# A nanobody against biotin synthase

The target is biotin synthase from Thermococcaceae, possibly a single domain of it: MEIEEYVRLAKPGEIVLVEYSSLSPYPEIFYKIGEERWERLVVTDFLDSGLHVIRWLKFSGKEIPTEKIKRIKVGGSSRWGKIILDMDPYKDPVVLMINFFKALVSTYKEVPGAIAVTLNHEKLLARYDYDPYLLNEVLAVPTTLIGNPLRTAFVFMNYELTEKRYLALFEEIATRVLRVQDDGTVKVLKSINLEEEGLEMKVVK

The starting binder is a nanobody (VHH) of 114 residues: QVQLVESGGGLVQAGGSLRLSCAASGSFTSIYVTGWYRQAPGKQRELVAAIFMNMKTYYADSVKGRFTLSRDNAKNTVYLQMNSLKPEDTAVYYCNVMSDEDYWGQGTQVTVSS

Co-folded model of the target and the binder:
């Protein structure tokens, strides 16, 4: 089974955790999630994490139509995509998370078959030294939205740069967990469809 | 359909107390966050207090220690107990429930005289 087929198995309401190593070609997973359906993407982009992905794909010969991608910008300075909400992560985090949640629900209602992509929320937690209040609110959003048929969610996290206990919390709530390794191997570590566990795929030939 | 009805507002002397109620008609599929907002004339609406699905509570710094939010699930009602009221607490108070939609009440006026 090819990776582009696999990422399309995720049904509305699922949360797919894409955990990757720093040397992995993980931007190719983002490309395969979005190709031929960029207008369905709603990207939550923490601290300019999406800029690296966009630049990597461009250098690899894959220019994407970023103007079709709705972007919720959390910090950073990059201006790519259609920015629908620009959040300052250093303001009151509870108020920000409530406003973020409201914006997500409103956007998903306006985008049929919305595909939610989160780029690297773990960077924000690291900046706050894993503040318990912020951690609880960041976990509440995905938990609240699991099963919500308005969107299919893909959460990208660097597993080498994420504390193991924090990574495990996201692994627990995800309906599927994909691990992208240095050599471009993608392993299915967890799936609601148990016969998929242990599958290995390649990002690029 | 869900409707939210606030009650318990009114005129009170500084230092006094009021209890706001927000009663919901209908049922929710899931309640993600329930809260009270306020808006004084010429100012933006601000979050005052909230209770999340995991039962954690939030209070704005300006009301912490004076206001207490509680929920009665059997009555489908959320309360805001407001003690030690100050003239700067004068505002229209709105109940908000975020569920499958963003539901708002019509508001109840709280006026604190000096």
């Amino acid at each position: 089974m090819e990776i582009e087929e696999y990422v399309r198995l995720a049904k509305p309401g699922e949360i797919v955790l894409v955990e990757y190593s720093s040397l992995s070609p993980y931007p190719e997973i983002f490309y395969k999630i979005g190709e031929e359906r960029w207008e369905r993407l709603v990207v939550t982009d923490f601290l300019d994490s999406g800029l690296h992905v966009i630049r990597w794909l461009k250098f690899s010969g894959k220019e994407i139509p970023t103007e079709k991608i709705k972007r919720i910008k959390v910090g950073g300075s990059s201006r790519w995509g259609k920015i629908i909400l620009d959040m300052d992560p250093y303001k009151d985090p509870v108020v920000l998370m409530i406003n973020f949640f409201k914006a997500l629900v409103s956007t998903y209602k306006e985008v049929p078959g919305a595909i939610a992509v989160t780029l690297n929320h773990e960077k924000l937690l690291a900046r706050y030294d894993y503040d318990p209040y912020l951690l609880n609110e960041v976990l509440a959003v995905p938990t609240t939205l699991i099963g919500n048929p308005l969107r299919t969610a893909f959460v990208f996290m660097n597993y080498e740069l994420t504390e193991k206990r924090y990574l495990a919390l996201f692994e627990e709530i995800a309906t599927r967990v994909l691990r992208v390794q240095d050599d471009g191997t993608v392993k299915v570590l967890k799936s609601i469809n148990l016969e998929e566990e242990g599958l290995e795929m390649k990002v690029v030939k | 359909q869900v409707q939210l009805v606030e009650s318990g507002g009114g005129l009170v002397q500084a230092g006094g107390s009021l209890r706001l109620s927000c009663a919901a008609s209908g049922s929710f599929t899931s309640i993600y966050v329930t809260g009270w907002y306020r808006q004084a004339p010429g100012k933006q609406r601000e979050l005052v207090a909230a209770i999340f699905m995991n039962m954690k509570t939030y209070y704005a710094d300006s009301v912490k220690g004076r206001f207490t939010l509680s929920r009665d699930n059997a009555k489908n009602t959320v309360y805001l107990q407001m003690n030690s009221l100050k003239p700067e607490d004068t505002a229209v108070y709105y109940c908000n429930v975020m569920s499958d939609e963003d539901y708002w009440g019509q508001g109840t006026q709280v006026t604190v005289s000096s």

The site is mostly helical. One target helix presents hydrophobic Val94, Ile98 and Val105 alongside Lys102 and Lys109, and a neighboring helix carries Thr144. The nanobody meets them with its three CDR loops and a little of its framework. Numbering runs sequentially along each chain, without an antibody scheme. All structures and outcomes here come from a prediction model, and real binding may differ.

## CDR3 and the aromatic residues of the other loops

Q: What does M98L do in the binder's CDR3?

A: It gives a better predicted binder and becomes the best design so far. Methionine lies against the target's Lys102 and Val105; leucine keeps both and adds Phe101. Its branched side chain probably fits this greasy patch more snugly, outweighing the hydrogen bonds lost from the binder's Tyr37 and Asp100.

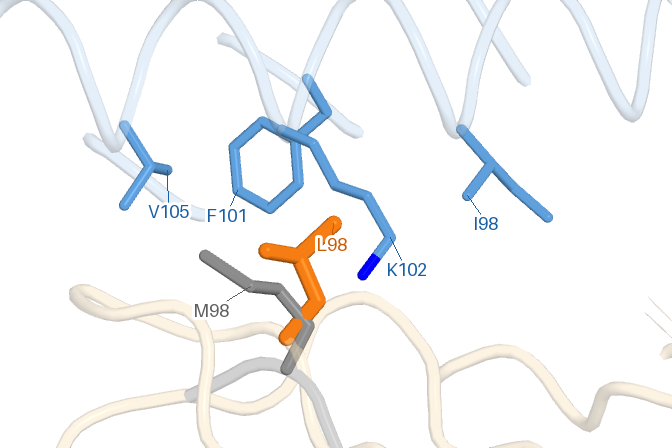
M98L beside Ile98, Phe101, Lys102 and Val105, with the old side chain gray, the new one orange and target residues blue. Here and below, any dashes link polar atoms that lie close in one sampled model; a bond that most other predictions lack is treated as absent in the text.

Q: What about N96K, at the base of CDR3?

A: This mutant is a far poorer predicted binder. Asn96 hydrogen bonds to the target's Lys102, whereas with lysine the model cannot place the nanobody reliably. A longer, positive side chain would plausibly crowd and repel Lys102.

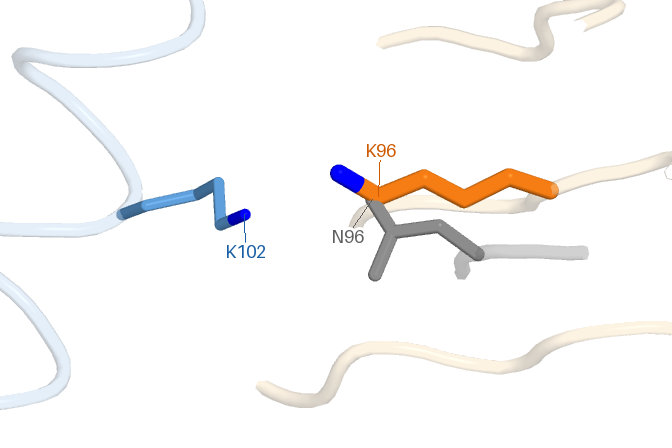
N96K with the target's Lys102.

Q: How do Y32F in CDR1 and F52W in CDR2 fare together?

A: The result is neither a better nor a poorer predicted binder, and is not kept. Residue 32 retains the target's Thr144 but trades Phe101 for Val105 and Leu145. Tryptophan adds Met97 and Phe101 to the Val94 and Ile98 that Phe52 already touches. The larger ring may merely redistribute the hydrophobic packing.

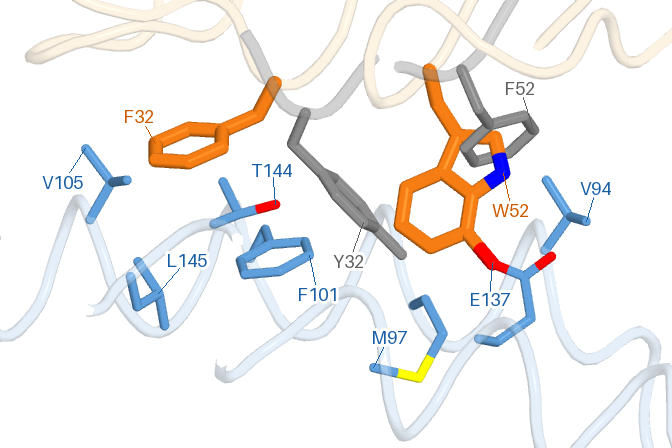
Y32F and F52W among the target's Val94, Met97, Phe101, Val105, Thr144 and Leu145.

Q: What happens with S99Y in CDR3?

A: The nanobody becomes a poorer predicted binder. Serine and tyrosine both just graze the target's Val105, so the ring finds no new partner, and the contacts leave the decline unexplained.

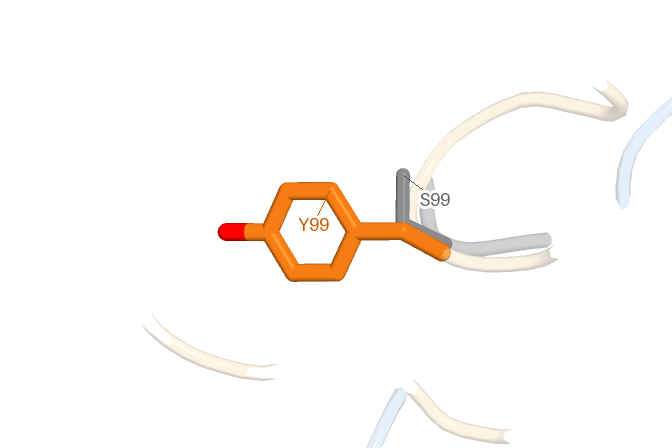
S99Y, with no target residue near enough to draw.

Q: And D100S, one position along?

A: It is about as good a predicted binder, so Asp100 stays. Aspartate only brushes the target's Val105 and Leu150, and serine does likewise while also skimming Asn148. Both seem too short to engage this edge of the site firmly.

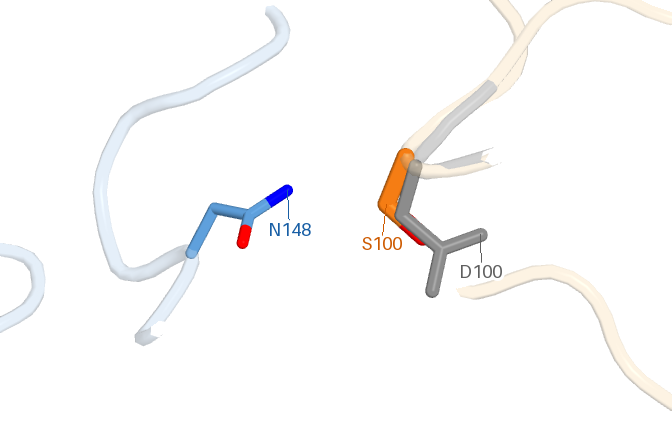
D100S near the target's Asn148.

Q: What follows from pairing L98K with D100T in CDR3?

A: A far poorer predicted binder results, with no dependable binding pose. Leu98 sits against the target's Phe101, Lys102 and Val105, while Asp100 hardly participates. A positive charge on that greasy patch, next to Lys102, is the likelier cause, though neither substitution is tested alone.

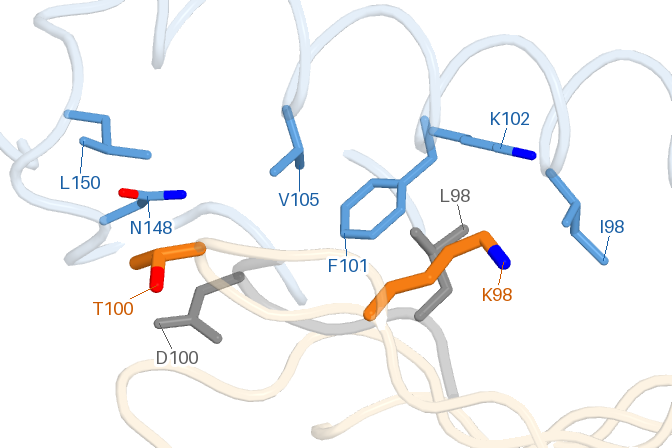
L98K and D100T with the target's Ile98, Phe101, Lys102, Val105, Asn148 and Leu150.

## Around Val94, Ile98 and Lys102 of the target

Q: How does Y58L in CDR2 combine with N96D and S99P in CDR3?

A: The mutant is a far poorer predicted binder, and its placement is uncertain. It removes the ring covering the target's Val94 and Val95, alters the partner of Lys102, and stiffens CDR3 at a position that scarcely reaches Val105. Aspartate might suit a nearby lysine, but the three effects cannot be separated.

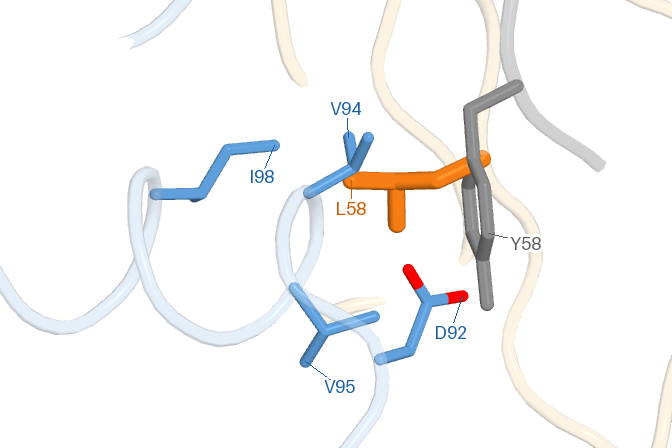
Y58L beside the target's Asp92, Val94, Val95 and Ile98.

Q: What does N96S do by itself?

A: It makes a poorer predicted binder. Serine still hydrogen bonds to the target's Lys102, so that bond alone is not enough. Elsewhere, the binder's Tyr32 leaves Thr144 and gains Ile98, and Phe52 reaches Glu137. Asparagine's size may help set how the loops sit.

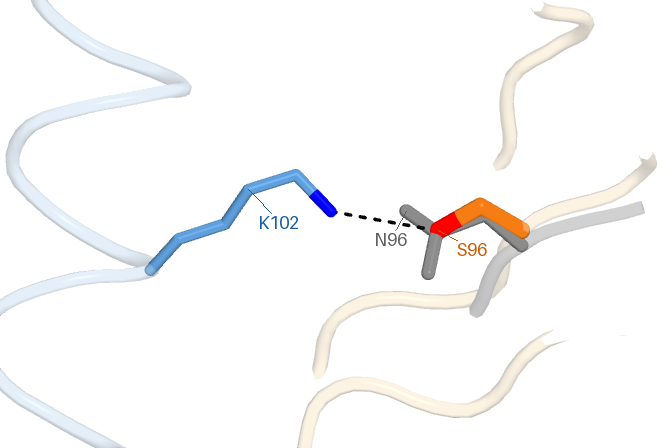
N96S with the target's Lys102.

Q: What comes of Y32F in CDR1 with K56M in CDR2?

A: This is an essentially equivalent predicted binder, and the pair is set aside. Phe32 keeps the target's Phe101 and exchanges Thr144 for Met97, Ala140 and Val141. Met56 retains lysine's contact with Tyr133 and adds Glu137. CDR3 gains hydrogen bonds through Asp100 but loses the one from Asn96, so the changes may cancel.

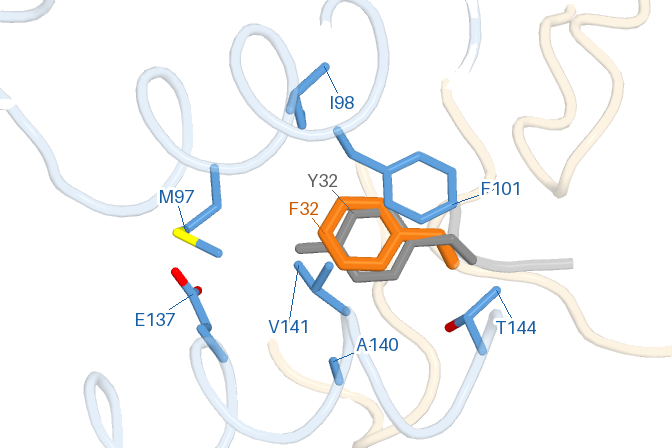
Y32F among the target's Met97, Phe101, Ala140, Val141 and Thr144.

Q: What about S30N, A50Y and E101R, one in each CDR?

A: Together they yield a far poorer predicted binder, for which the model finds no trustworthy pose. Ser30 has no stable contact, Ala50 lies just within reach of the target's Ile98, and Glu101 forms a salt bridge with Lys109. Tyrosine could crowd Ile98 and arginine could repel Lys109, but neither explanation is isolated.

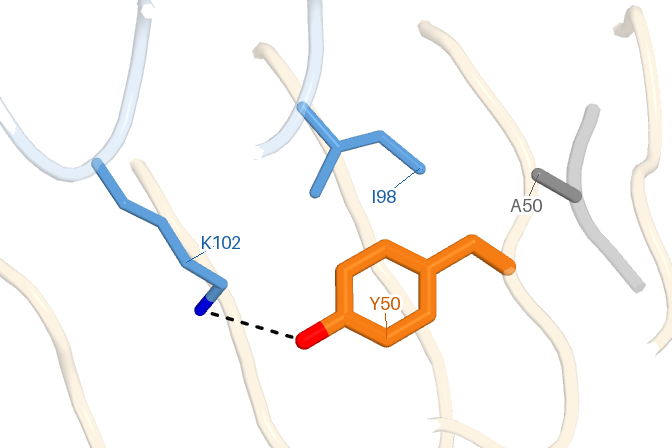
A50Y near the target's Ile98 and Lys102.

## The CDR2 turn and the loops around it

Q: What is the effect of N54Y in CDR2?

A: The mutant is a better predicted binder and takes over as the best design so far. Asn54 has no lasting contact, while tyrosine lies against the target's Asn136 and Ala140. The binder's Phe52 and Met53 also gain contacts on that helix, at Glu137 and Ala140. The broad ring probably extends the buried surface, even as Asn96 loses its bond to Lys102.

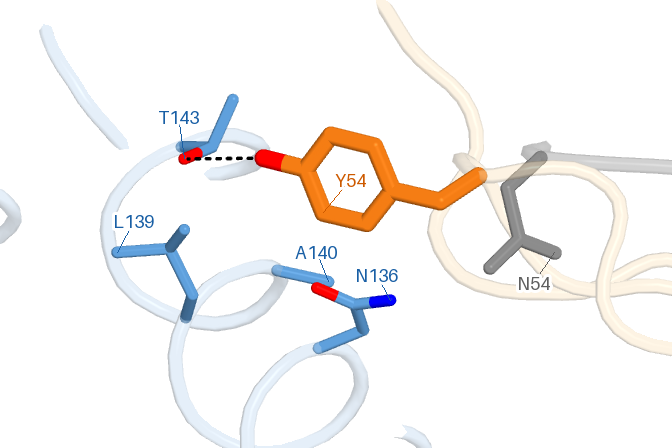
N54Y with the target's Asn136, Leu139, Ala140 and Thr143.

Q: How does Y32F in CDR1 fare with F52L and M55G in CDR2?

A: A better predicted binder emerges, and all three are carried forward. Phe32 gives up tyrosine's hydrogen bond to the backbone of the target's Glu137, but adds Met97 and Thr144 to Phe101, Ala140 and Val141. Leu52 preserves the contacts with Val94, Ile98 and Glu137.

Met55 has no steady partner, yet with glycine there, the backbones of binder residues 53, 54 and 55 all hydrogen bond to Glu137. Flexible glycine and smaller leucine may let the turn close around this carboxylate, although the credit belongs to the set.

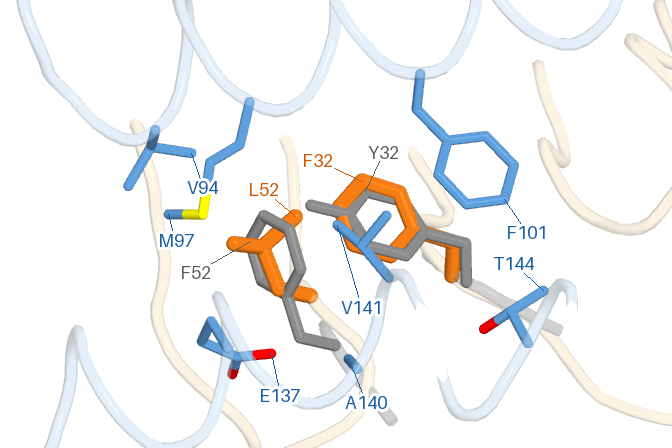
Y32F and F52L among the target's Val94, Met97, Phe101, Glu137, Ala140, Val141 and Thr144.

Q: What do S30H in CDR1 and M53Q and K56Y in CDR2 do?

A: They make a poorer predicted binder. His30 rests on the target's Thr144, which serine only grazes, and Gln53 adds a hydrogen bond to it. Tyr56 adds Tyr133 and Leu134 to lysine's contacts with Val94 and Glu137. However, the binder's Leu52 loses Ile98, so gains at the rim may come at the center's expense.

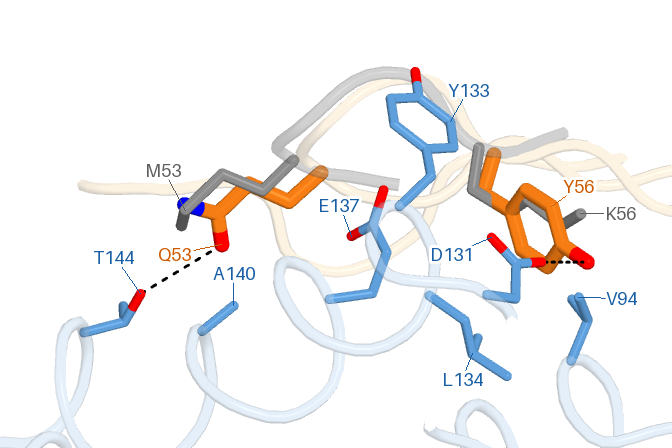
K56Y and M53Q with the target's Val94, Tyr133, Leu134, Glu137, Ala140 and Thr144.

Q: How does Y54G affect the turn?

A: The outcome is a far poorer predicted binder. Glycine keeps its backbone bond to the target's Glu137 but loses the ring's packing on Asn136, Glu137 and Ala140. The binder's Met53 and Gly55 lose their bonds to Glu137 too, suggesting that the side chain steadies the whole turn.

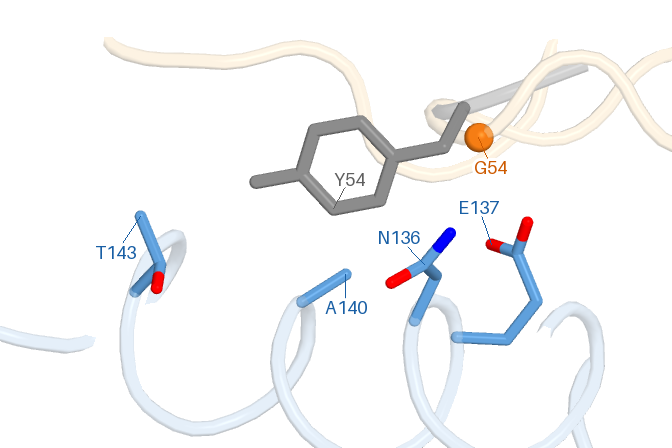
Y54G with the target's Asn136, Glu137, Ala140 and Thr143.

Q: And Y54K at the same position?

A: This too is a poorer predicted binder. Lysine touches the same target residues as tyrosine and keeps the backbone bond, while the binder's Phe32 loses Met97 and Ala140. A flexible chain probably supports the turn less well than a rigid ring, even with acidic Glu137 nearby.

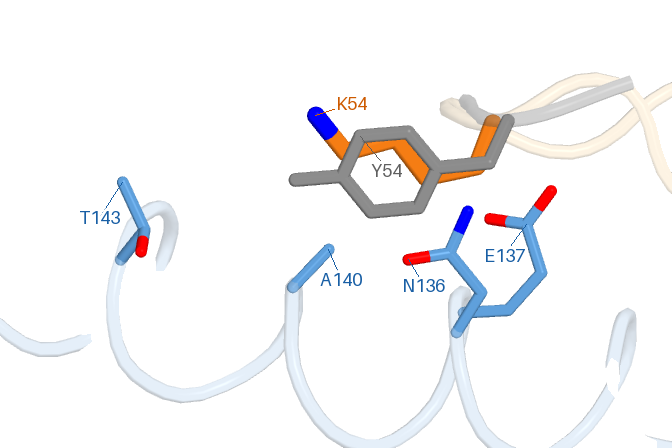
Y54K beside the target's Asn136, Glu137, Ala140 and Thr143.

Q: What happens when F32M in CDR1 joins M53Y in CDR2?

A: The pair produces a poorer predicted binder. Met32 holds the target's Phe101 and Thr144 but loses Met97, Ala140 and Val141. Tyr53 keeps methionine's contacts and adds Thr143 and Thr144. That gain may not make up for removing a ring from between the helices.

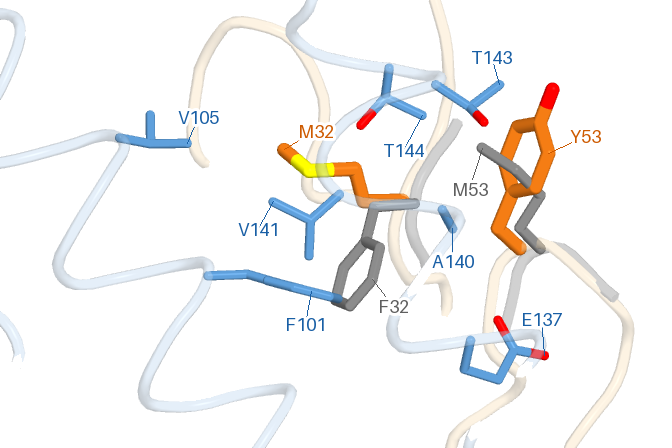
F32M and M53Y with the target's Phe101, Glu137, Ala140, Val141, Thr143 and Thr144.

Q: What does M53K do alone?

A: It leaves a comparable predicted binder, and Met53 remains. Both residues lie on the target's Ala140 and bond to Glu137 through their backbone, so a long side chain seems to serve here with or without a charge.

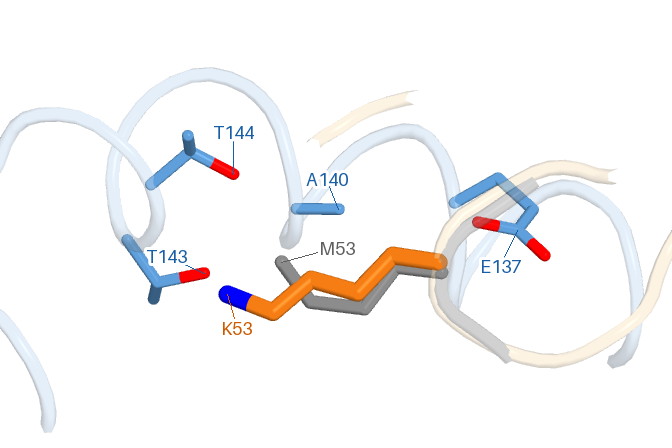
M53K near the target's Glu137, Ala140, Thr143 and Thr144.

Q: How do V33A in CDR1 and D100Q in CDR3 fare?

A: They give a better predicted binder, and both are kept. Ala33 still touches the target's Ile98, which the binder's Leu98 now reaches too. Where Asp100 merely skims Val105 and Asn148, glutamine hydrogen bonds to the backbone of Thr144 and Ile146, and engages Asn148 through packing and further hydrogen bonds. Its longer amide can donate bonds that aspartate cannot, a plausible source of the gain, though V33A may contribute.

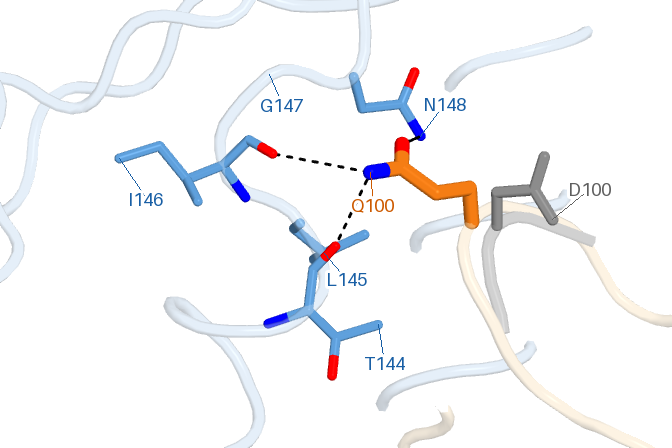
D100Q with the target's Thr144, Leu145, Ile146, Gly147 and Asn148.

## What this target wants from a binder

The best design overall carries Y32F, V33A, F52L, N54Y, M55G, M98L and D100Q. It is a far better predicted binder than the start, with a confidently modelled interface: QVQLVESGGGLVQAGGSLRLSCAASGSFTSIFATGWYRQAPGKQRELVAAILMYGKTYYADSVKGRFTLSRDNAKNTVYLQMNSLKPEDTAVYYCNVLSQEDYWGQGTQVTVSS

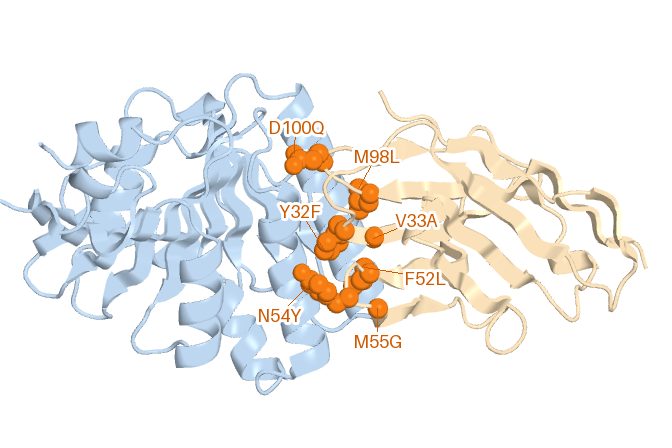
The final complex, with the target pale blue, the binder pale orange and side chains that differ from the start as orange spheres.

The predictions favor a hydrophobic center, with binder Phe32 between the helices, Leu98 on the target's Ile98, Phe101 and Lys102, and Leu52 and Tyr58 around Val94. In CDR2 they favor a ring at position 54 over Asn136 and Ala140, and a turn whose backbone bonds to Glu137. In CDR3 the favored design has Asn96 and Asp102 facing the target's Lys102, Glu101 paired with Lys109, and Gln100 reaching the loop at Asn148. Phe32, Ala33, Leu52, Gly55 and Gln100 are supported only in combinations, and position 53 tolerates lysine.

The predictions argue against lysine or serine at position 96, tyrosine at 99, and glycine or lysine at 54. Less certainly, they discourage other positive charges facing the target's lysines, and extra contacts at the rim that loosen the packing between its helices.